The surface that the binder covered on the RimP C-terminal domain-containing protein from Mycoplasmopsis comprised an exposed strand, the loop following it, a neighbouring helix and the C-terminal tail. The binder was a 76-residue minibinder. Every structure and binding effect described here came from prediction rather than measurement.

Target sequence: MNWKEILQKEFGNDVFDAKIEKEDGITFLFVTSNYSDMNQVEELAKKISDFLNLNYENKMNFDSLSVQSKGVKLVYEIDELGELINEFIEVNLIKNLNKQEKFIGKLLEVNEDSILVEWNAKGQFRKQVIEKTNIKKVEKHIKF

Starting binder: MPRKKKRTLEGIPGGFWDVERGHWVDRARLTVLDEDNNPVAVIEFTVPIPDPKERRKEFKRLYREAVKILKEVMKQ

Computed backbone of the complex, before any changes:
Amino acid sequence: MNWKEILQKEFGNDVFDAKIEKEDGITFLFVTSNYSDMNQVEELAKKISDFLNLNYENKMNFDSLSVQSKGVKLVYEIDELGELINEFIEVNLIKNLNKQEKFIGKLLEVNEDSILVEWNAKGQFRKQVIEKTNIKKVEKHIKF
Amino acid sequence: MPRKKKRTLEGIPGGFWDVERGHWVDRARLTVLDEDNNPVAVIEFTVPIPDPKERRKEFKRLYREAVKILKEVMKQ
Repeated sequence: MNWKEILQKEFGNDVFDAKIEKEDGITFLFVTSNYSDMNQVEELAKKISDFLNLNYENKMNFDSLSVQSKGVKLVYEIDELGELINEFIEVNLIKNLNKQEKFIGKLLEVNEDSILVEWNAKGQFRKQVIEKTNIKKVEKHIKF
Repeated sequence: MPRKKKRTLEGIPGGFWDVERGHWVDRARLTVLDEDNNPVAVIEFTVPIPDPKERRKEFKRLYREAVKILKEVMKQ
């Protein structure tokens, strides 16, 4: 039974990989999702479970379903920021800007000496230019 | 000439259906990797709280604590 092909046919790019593994005496169908949001991961798991119960009753060679994100790098150096364009990040500053020591938002641009971050100021999206020399550290912002 | 170690921190959030408990369980694995992609430290945890809202709240708390701990390992 090739679960990766079966699930990719039904769910497309939402499913990156699927394989059978034993863990602590339990045989799992381990699914790796392209989602990184915990709510989306759990929702995909429900859809997969429903699909398998409807179409593969008595053909499942596993006891339970596990769904996880692909691995996500969490801490970035300044020369790696190009990898984070259009991702949500946390930027910790050396010197505060407008009384803020940190910005959480979407990385829009990485320029030679600065970055541009779109952040949500109490319901209003604003754009902040941050000089690379004022960046203490950058982390990936993970939604739960 | 001294070489500086460059460690990275990876997070893998997810979950599974716990057959004995009859509900979803949140799970995470966080790993510090060395330059050669070998694991140096791993924190893995589950949150088996039945209520989804409470489960995710506790998951957030534990994930942030795990990241804080492992960032210190990453700096070594």

In the starting model, the binder's first strand, from L9 to W17, made backbone hydrogen bonds with the target's L74, V72, S69, V67 and L65. Its second strand lay against the target's helix near M38, E42 and A45, while its own helix covered the target's M38, L74, V75 and F144. All changes were made in the binder, each variant being built from, and compared with, the best design so far.

## Variant 1: P13Y and R61I

Predicted binding improved after P13Y and R61I. In the first strand, P13 had rested against the target's M38 and S69. Tyrosine kept the backbone hydrogen bond to S69, added another, and reached the target's I142 and F144. Its ring suited that hydrophobic tail, and unlike proline it had a backbone NH to offer. Helix position 61 had no stable target contact as either residue, so Y13 was the likelier contributor, though it was not tested alone. Both changes were carried forward.

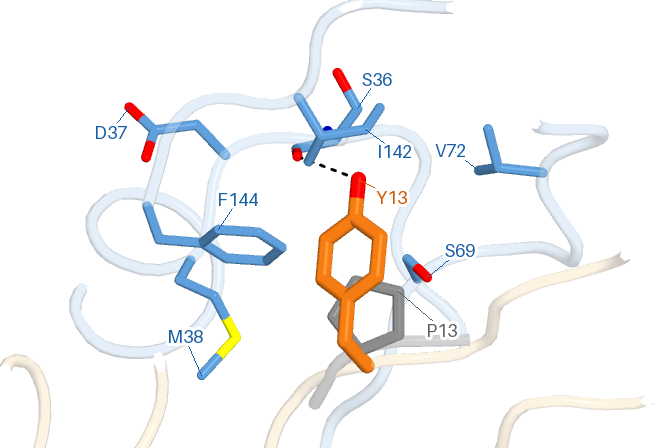
P13Y near the target's M38, S69, I142 and F144, with the old side chain in gray, the new one in orange and target residues in blue. Here and below, any dashes link polar atoms that lie close in one sampled model; only those that persist from model to model count as bonds in the text.

## Variant 2: K71R and M74H

With K71R and M74H in place, the target was predicted to be engaged about as well as before. Arginine at helix position 71 kept the salt bridge to the target's E139 and added packing against V75 and K137, but remained near K137's like charge. H74 lay on the target's V75 as methionine had. The main interactions seemed simply to be preserved, and neither change was kept.

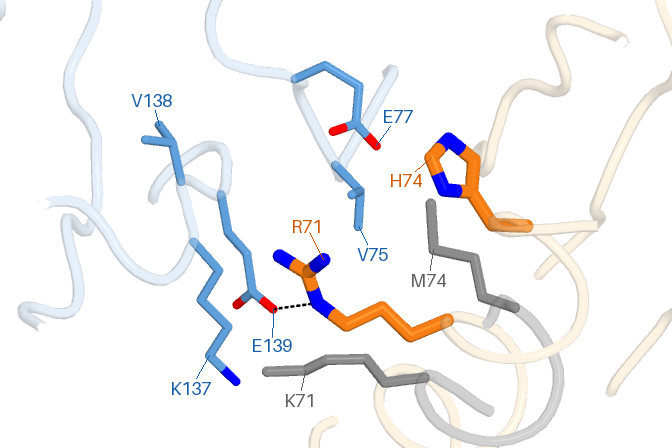
K71R and M74H beside the target's V75, K137 and E139.

## Variant 3: L9V and K60E

The L9V and K60E variant was expected to bind about as tightly as the best design so far. Valine retained the first strand's backbone hydrogen bond to the target's L74, while its side chain shifted from L74 to V75. In the helix, E60 touched the target's F144 just as lysine had, suggesting that this contact did not require a positive charge. The pair was set aside.

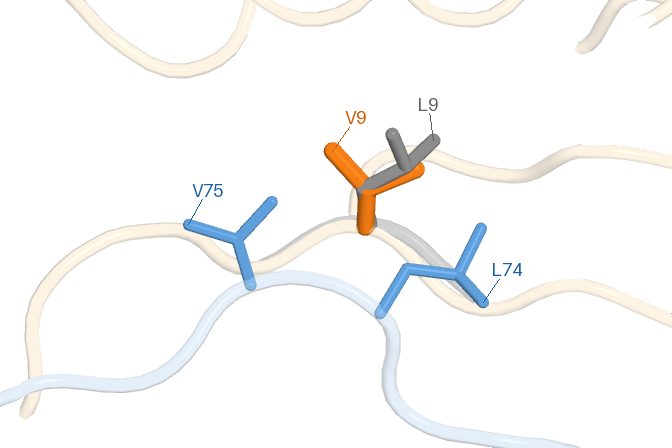
L9V next to the target's L74 and V75.

## Variant 4: H23N

For H23N, the computed verdict was neutral. Neither histidine nor asparagine at this second-strand position made lasting contact with the target, which probably explained the indifference. H23 stayed.

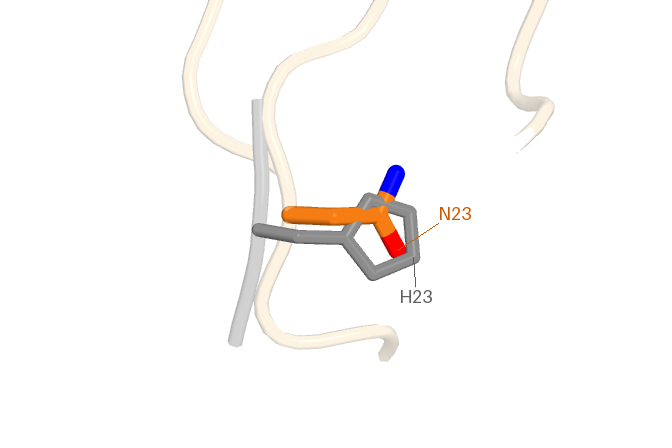
H23N, with no target residue close enough to be drawn.

## Variant 5: F59L

Predicted binding after F59L was essentially unchanged. Leucine in the binder's helix packed against the target's M38 and F144, as phenylalanine had. A hydrophobic side chain apparently sufficed here without an aromatic ring. The change was not adopted.

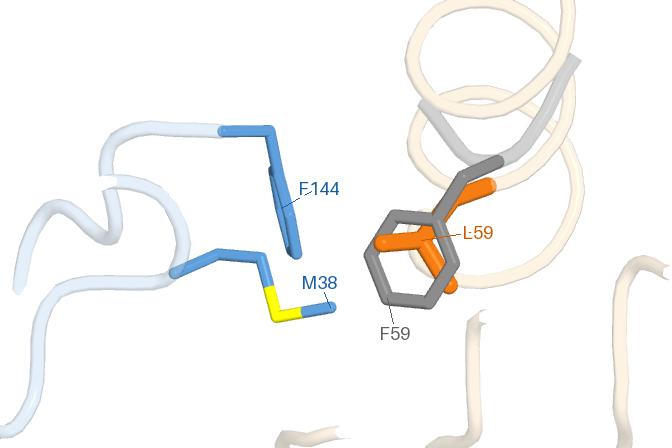
F59L with the target's M38 and F144.

## Variant 6: G14D and R56F

With G14D and R56F in place, modelled engagement of the target was far worse. R56, in the helix, had combined packing on the target's M38 and F144 with a hydrogen bond to N39 and a salt bridge to E42. Phenylalanine preserved only the packing. In the first strand, aspartate pressed on the target's Q68 where glycine had only grazed the surface, and the binder's Y13 lost hold of the target's I142 and F144. Lost polar bonds or crowding of the strand could have been responsible. Both changes were dropped.

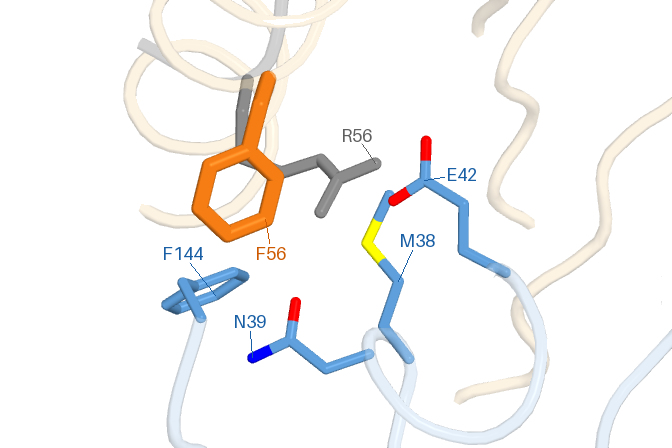
R56F among the target's M38, N39, E42 and F144.

## Variant 7: L9E and G15E

The L9E and G15E variant was expected to bind far less tightly than the best design so far. L9 had bonded to and packed on the target's L74, and G15 had hydrogen-bonded to S66 and V67. The variant could not be placed reliably on the target, so its contacts were unknown. Putting one charge on a hydrophobic patch and another in the paired strand may have been costly. Neither was retained.

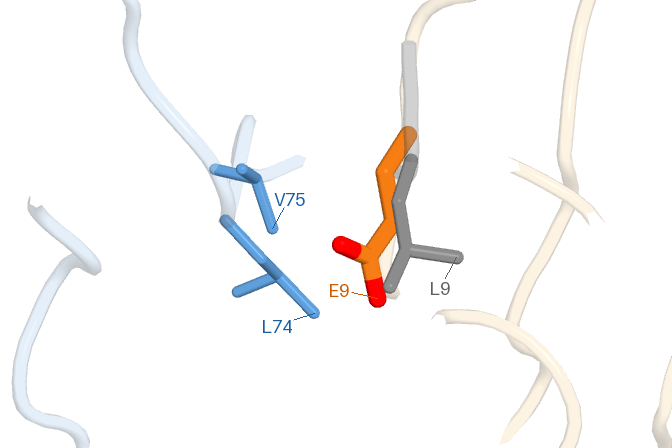
L9E near the target's L74 and V75, with the variant laid onto the earlier design's pose.

## Variant 8: G11H and I12A

The computed verdict on G11H and I12A was a large loss. Histidine kept the first strand's backbone bond to the target's V72 and added packing on V72, L74 and I142. Alanine, however, only brushed Q68 and G71, which isoleucine had covered, and the binder's E10 also left the target's G71. The lost packing or a poor fit of histidine might have explained the result. The pair was discarded.

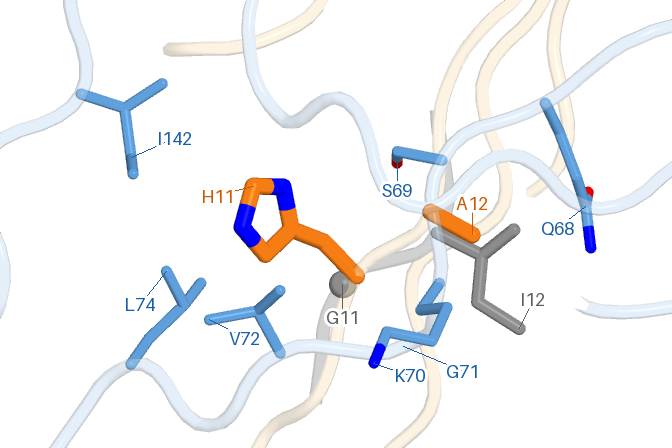
G11H and I12A along the target's Q68, G71, V72, L74 and I142.

## Variant 9: W24F and R56Y

Predicted binding fell sharply after W24F and R56Y. In the second strand, F24 retained tryptophan's contact with the target's A45 and added E42. Y56 packed on the target's F144 and hydrogen-bonded to its backbone, but gave up arginine's contacts with M38, N39 and E42. The binder's D26 also sat near the like charge of the target's E42. As with R56F, removing the positive partner of E42 was a plausible cause, though again not an isolated one. Neither change was kept.

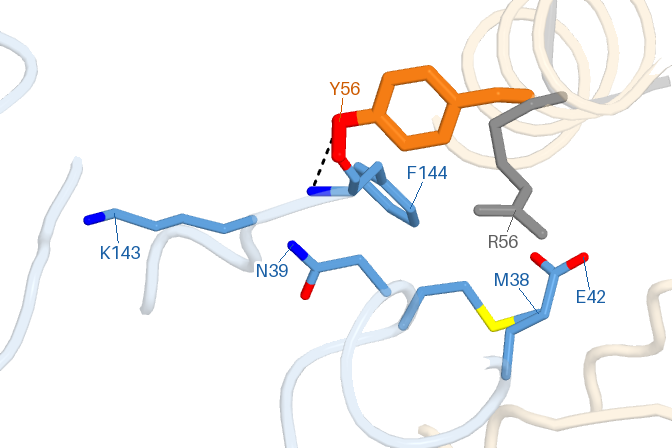
R56Y near the target's M38, N39, E42 and F144.

## Variant 10: V25A and R64K

With V25A and R64K in place, the target was predicted to be engaged better than by the best design so far. Neither position 25 in the second strand nor 64 in the helix made steady target contact, before or after. Elsewhere, the binder's W24 gained the target's L65, while Y13 lost F144 and G15 lost its bond to S66. These shifts did not explain the gain. Both changes were carried forward.

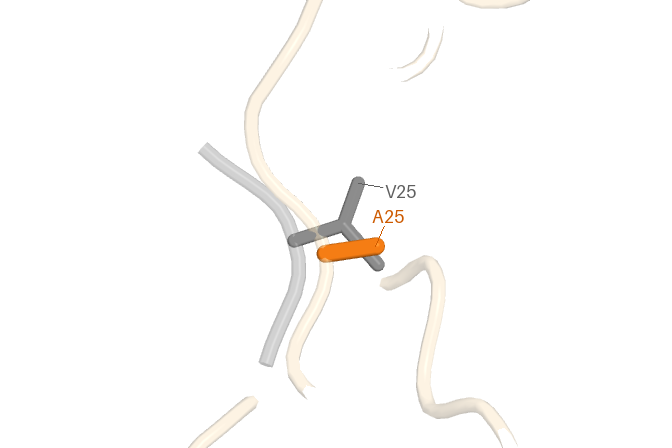
V25A, with no target residue near enough to appear.

## Variant 11: L9Y and F16Q

The L9Y and F16Q variant was expected to bind less tightly than the best design so far. Leucine had by now packed on the target's L74 and V75. Tyrosine lay against K73 and L74 instead and lost the backbone bond to L74, suggesting that the ring disturbed this end of the strand pairing. Further along the strand, Q16 kept phenylalanine's contacts with the target's F28 and S66, although with a more polar surface. Both changes were dropped.

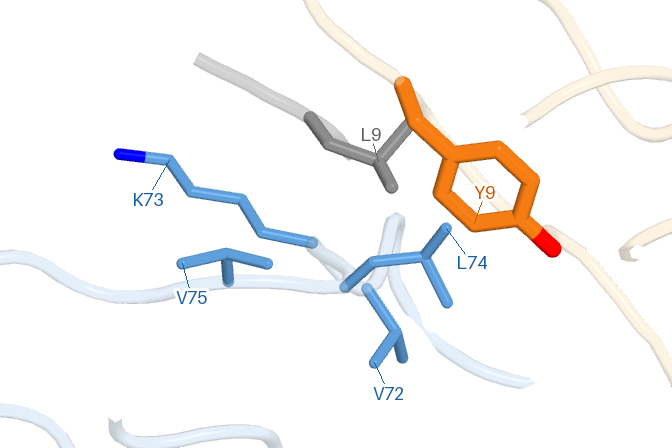
L9Y beside the target's K73, L74 and V75.

## Variant 12: D26Y and K60L

For D26Y and K60L, the computed verdict was a large loss. Tyrosine in the second strand kept aspartate's contact with the target's M38 and added a hydrogen bond to E42, while L60 in the helix still touched F144. The binder's R56 lost contact with the target's M38, perhaps crowded by the new ring, but the contacts hardly accounted for so large a decline. The pair was set aside.

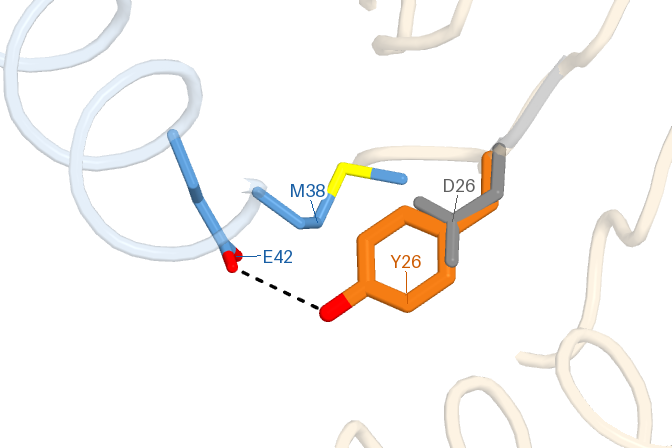
D26Y with the target's M38 and E42.

## Variant 13: G11I and W17F

Predicted binding after G11I and W17F stayed about level. Isoleucine preserved the backbone bond to the target's V72 and added packing on L74, so position 11 evidently had room for a side chain. F17 kept tryptophan's backbone bonds to the target's S64 and L65, consistent with this end of the strand working mainly through its backbone. Neither change was adopted.

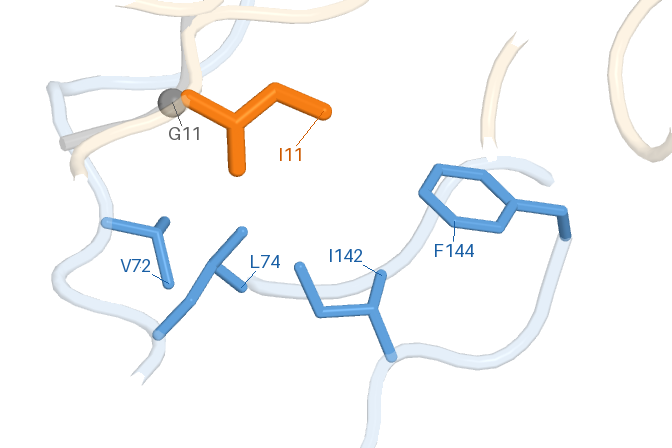
G11I near the target's V72, L74, I142 and F144.

## Variant 14: G15T

With G15T in place, modelled engagement of the target improved. Threonine made the same backbone bond to the target's V67 as glycine. Nearby, the binder's R55 gained a salt bridge to the target's E42, R56 packed against E42, and W24 moved from L65 to S49. Threonine favors strand conformations and may have steadied the pairing without the length and charge of the glutamate tried earlier. G15T was carried forward.

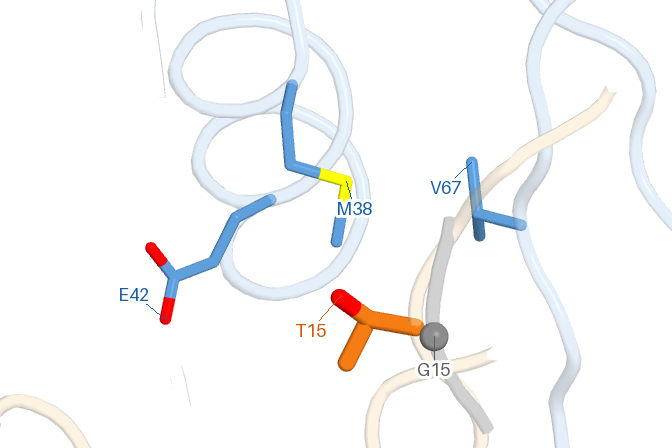
G15T beside the target's M38, E42 and V67.

## Variant 15: L9F and E10D

The L9F and E10D variant was expected to bind less tightly than the best design so far. Like tyrosine, F9 traded the target's V75 for K73 and lost the backbone bond to L74. The shorter D10 scarcely reached the target's G71, on which glutamate had rested, and the binder's K71 and M74 both came off the target's V75. A ring at position 9 again seemed unsettling, though E10D may have contributed. Neither was retained.

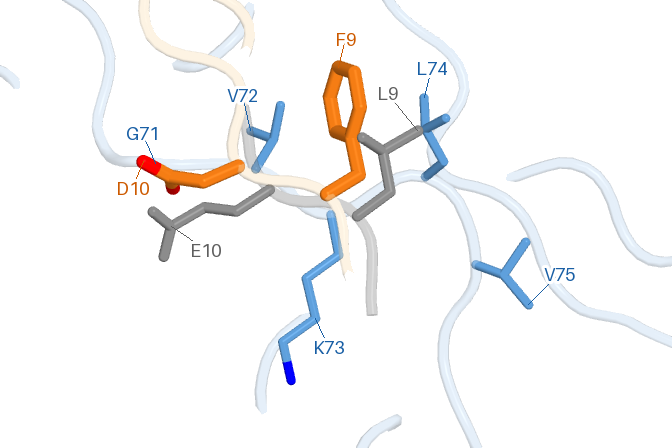
L9F and E10D along the target's loop from G71 to V75.

## Variant 16: W24D and R55F

The computed verdict on W24D and R55F was a large loss. W24 in the second strand had packed on the target's S49, and R55 in the helix had formed a salt bridge with E42. Neither replacement held any contact. The binder's W17 picked up the target's A45, K46 and L65, but this apparently could not offset losing both a broad ring and a complementary charge. The pair was discarded.

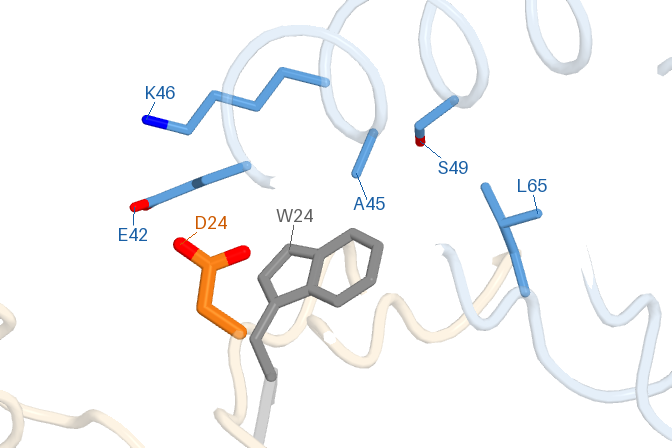
W24D facing the target's E42, A45, K46, S49 and L65.

## Variant 17: L9W

Predicted binding dropped steeply after L9W. Tryptophan spread over the target's V72, K73 and L74 but lost leucine's V75 contact and backbone bond to L74. The binder's E10 and I12 also left the target's G71. This isolated change supported the inference that aromatic bulk here disrupted strand pairing, which the smaller valine had preserved. L9 stayed.

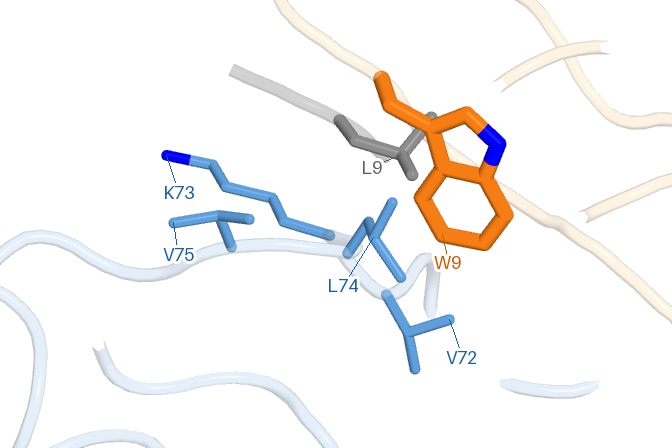
L9W against the target's V72, K73, L74 and V75.

## Variant 18: I12V

With I12V in place, the target was predicted to be engaged less well. Valine still touched the target's Q68 but no longer reached G71, and the binder's Y13 and F59 lost contact with the target's M38. Together with the earlier alanine variant, this suggested that isoleucine's full length helped seat the first strand. I12 was retained.

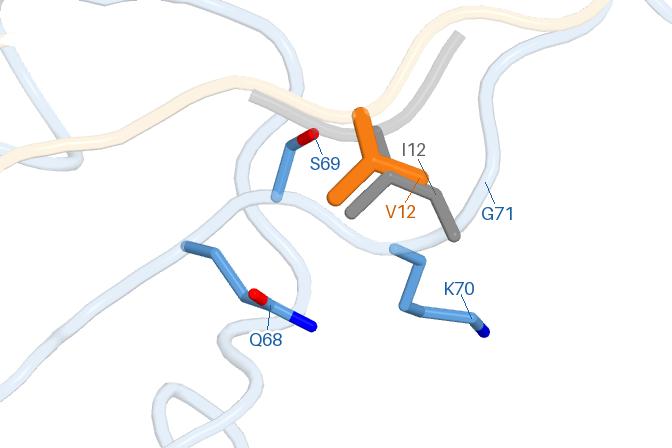
I12V near the target's Q68, S69, K70 and G71.

## The final design

The best design overall was variant 14, carrying P13Y, G15T, V25A, R61I and R64K. It was predicted to bind far better than the starting design, with a confidently modelled interface.

Final binder: MPRKKKRTLEGIYGTFWDVERGHWADRARLTVLDEDNNPVAVIEFTVPIPDPKERRKEFKILYKEAVKILKEVMKQ

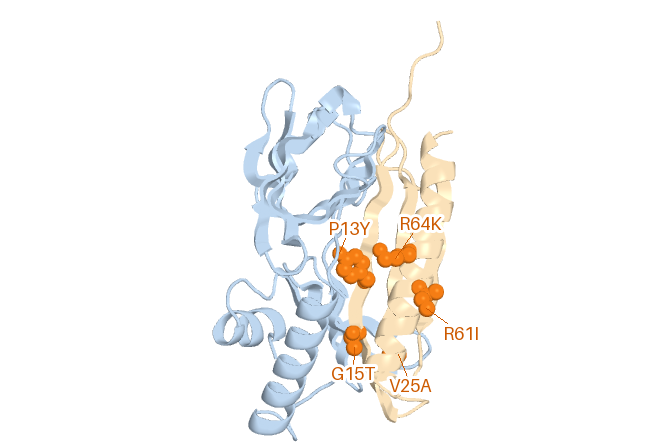
The whole final complex, with the target in pale blue, the binder in pale orange and side chains that differ from the start as orange spheres.

The predictions favored, above all, a binder strand that kept its backbone bonds along the target from L65 to L74. Binder position 9 suited a modest aliphatic side chain, leucine or valine, against the target's L74 and V75. Position 12 preferred isoleucine spanning the target's Q68 and G71, and position 15 preferred threonine opposite V67. Tyrosine at 13, contacting the target's M38, S69, V72 and I142 in the final model, was also favored, although it arrived with a second change.

Around that strand, the favored designs kept arginines at binder positions 55 and 56 for the target's E42, tryptophan at 24 against its helix, a hydrophobic residue at 59 for M38 and F144, and a positive charge at 71 for E139. The clearest things to avoid were an aromatic ring at binder position 9 and a shorter side chain at 12. On evidence from paired changes only, the predictions also discouraged acidic residues at 9, 14 or 15, replacing W24 or either arginine, and tyrosine at 26, even where a change added contacts.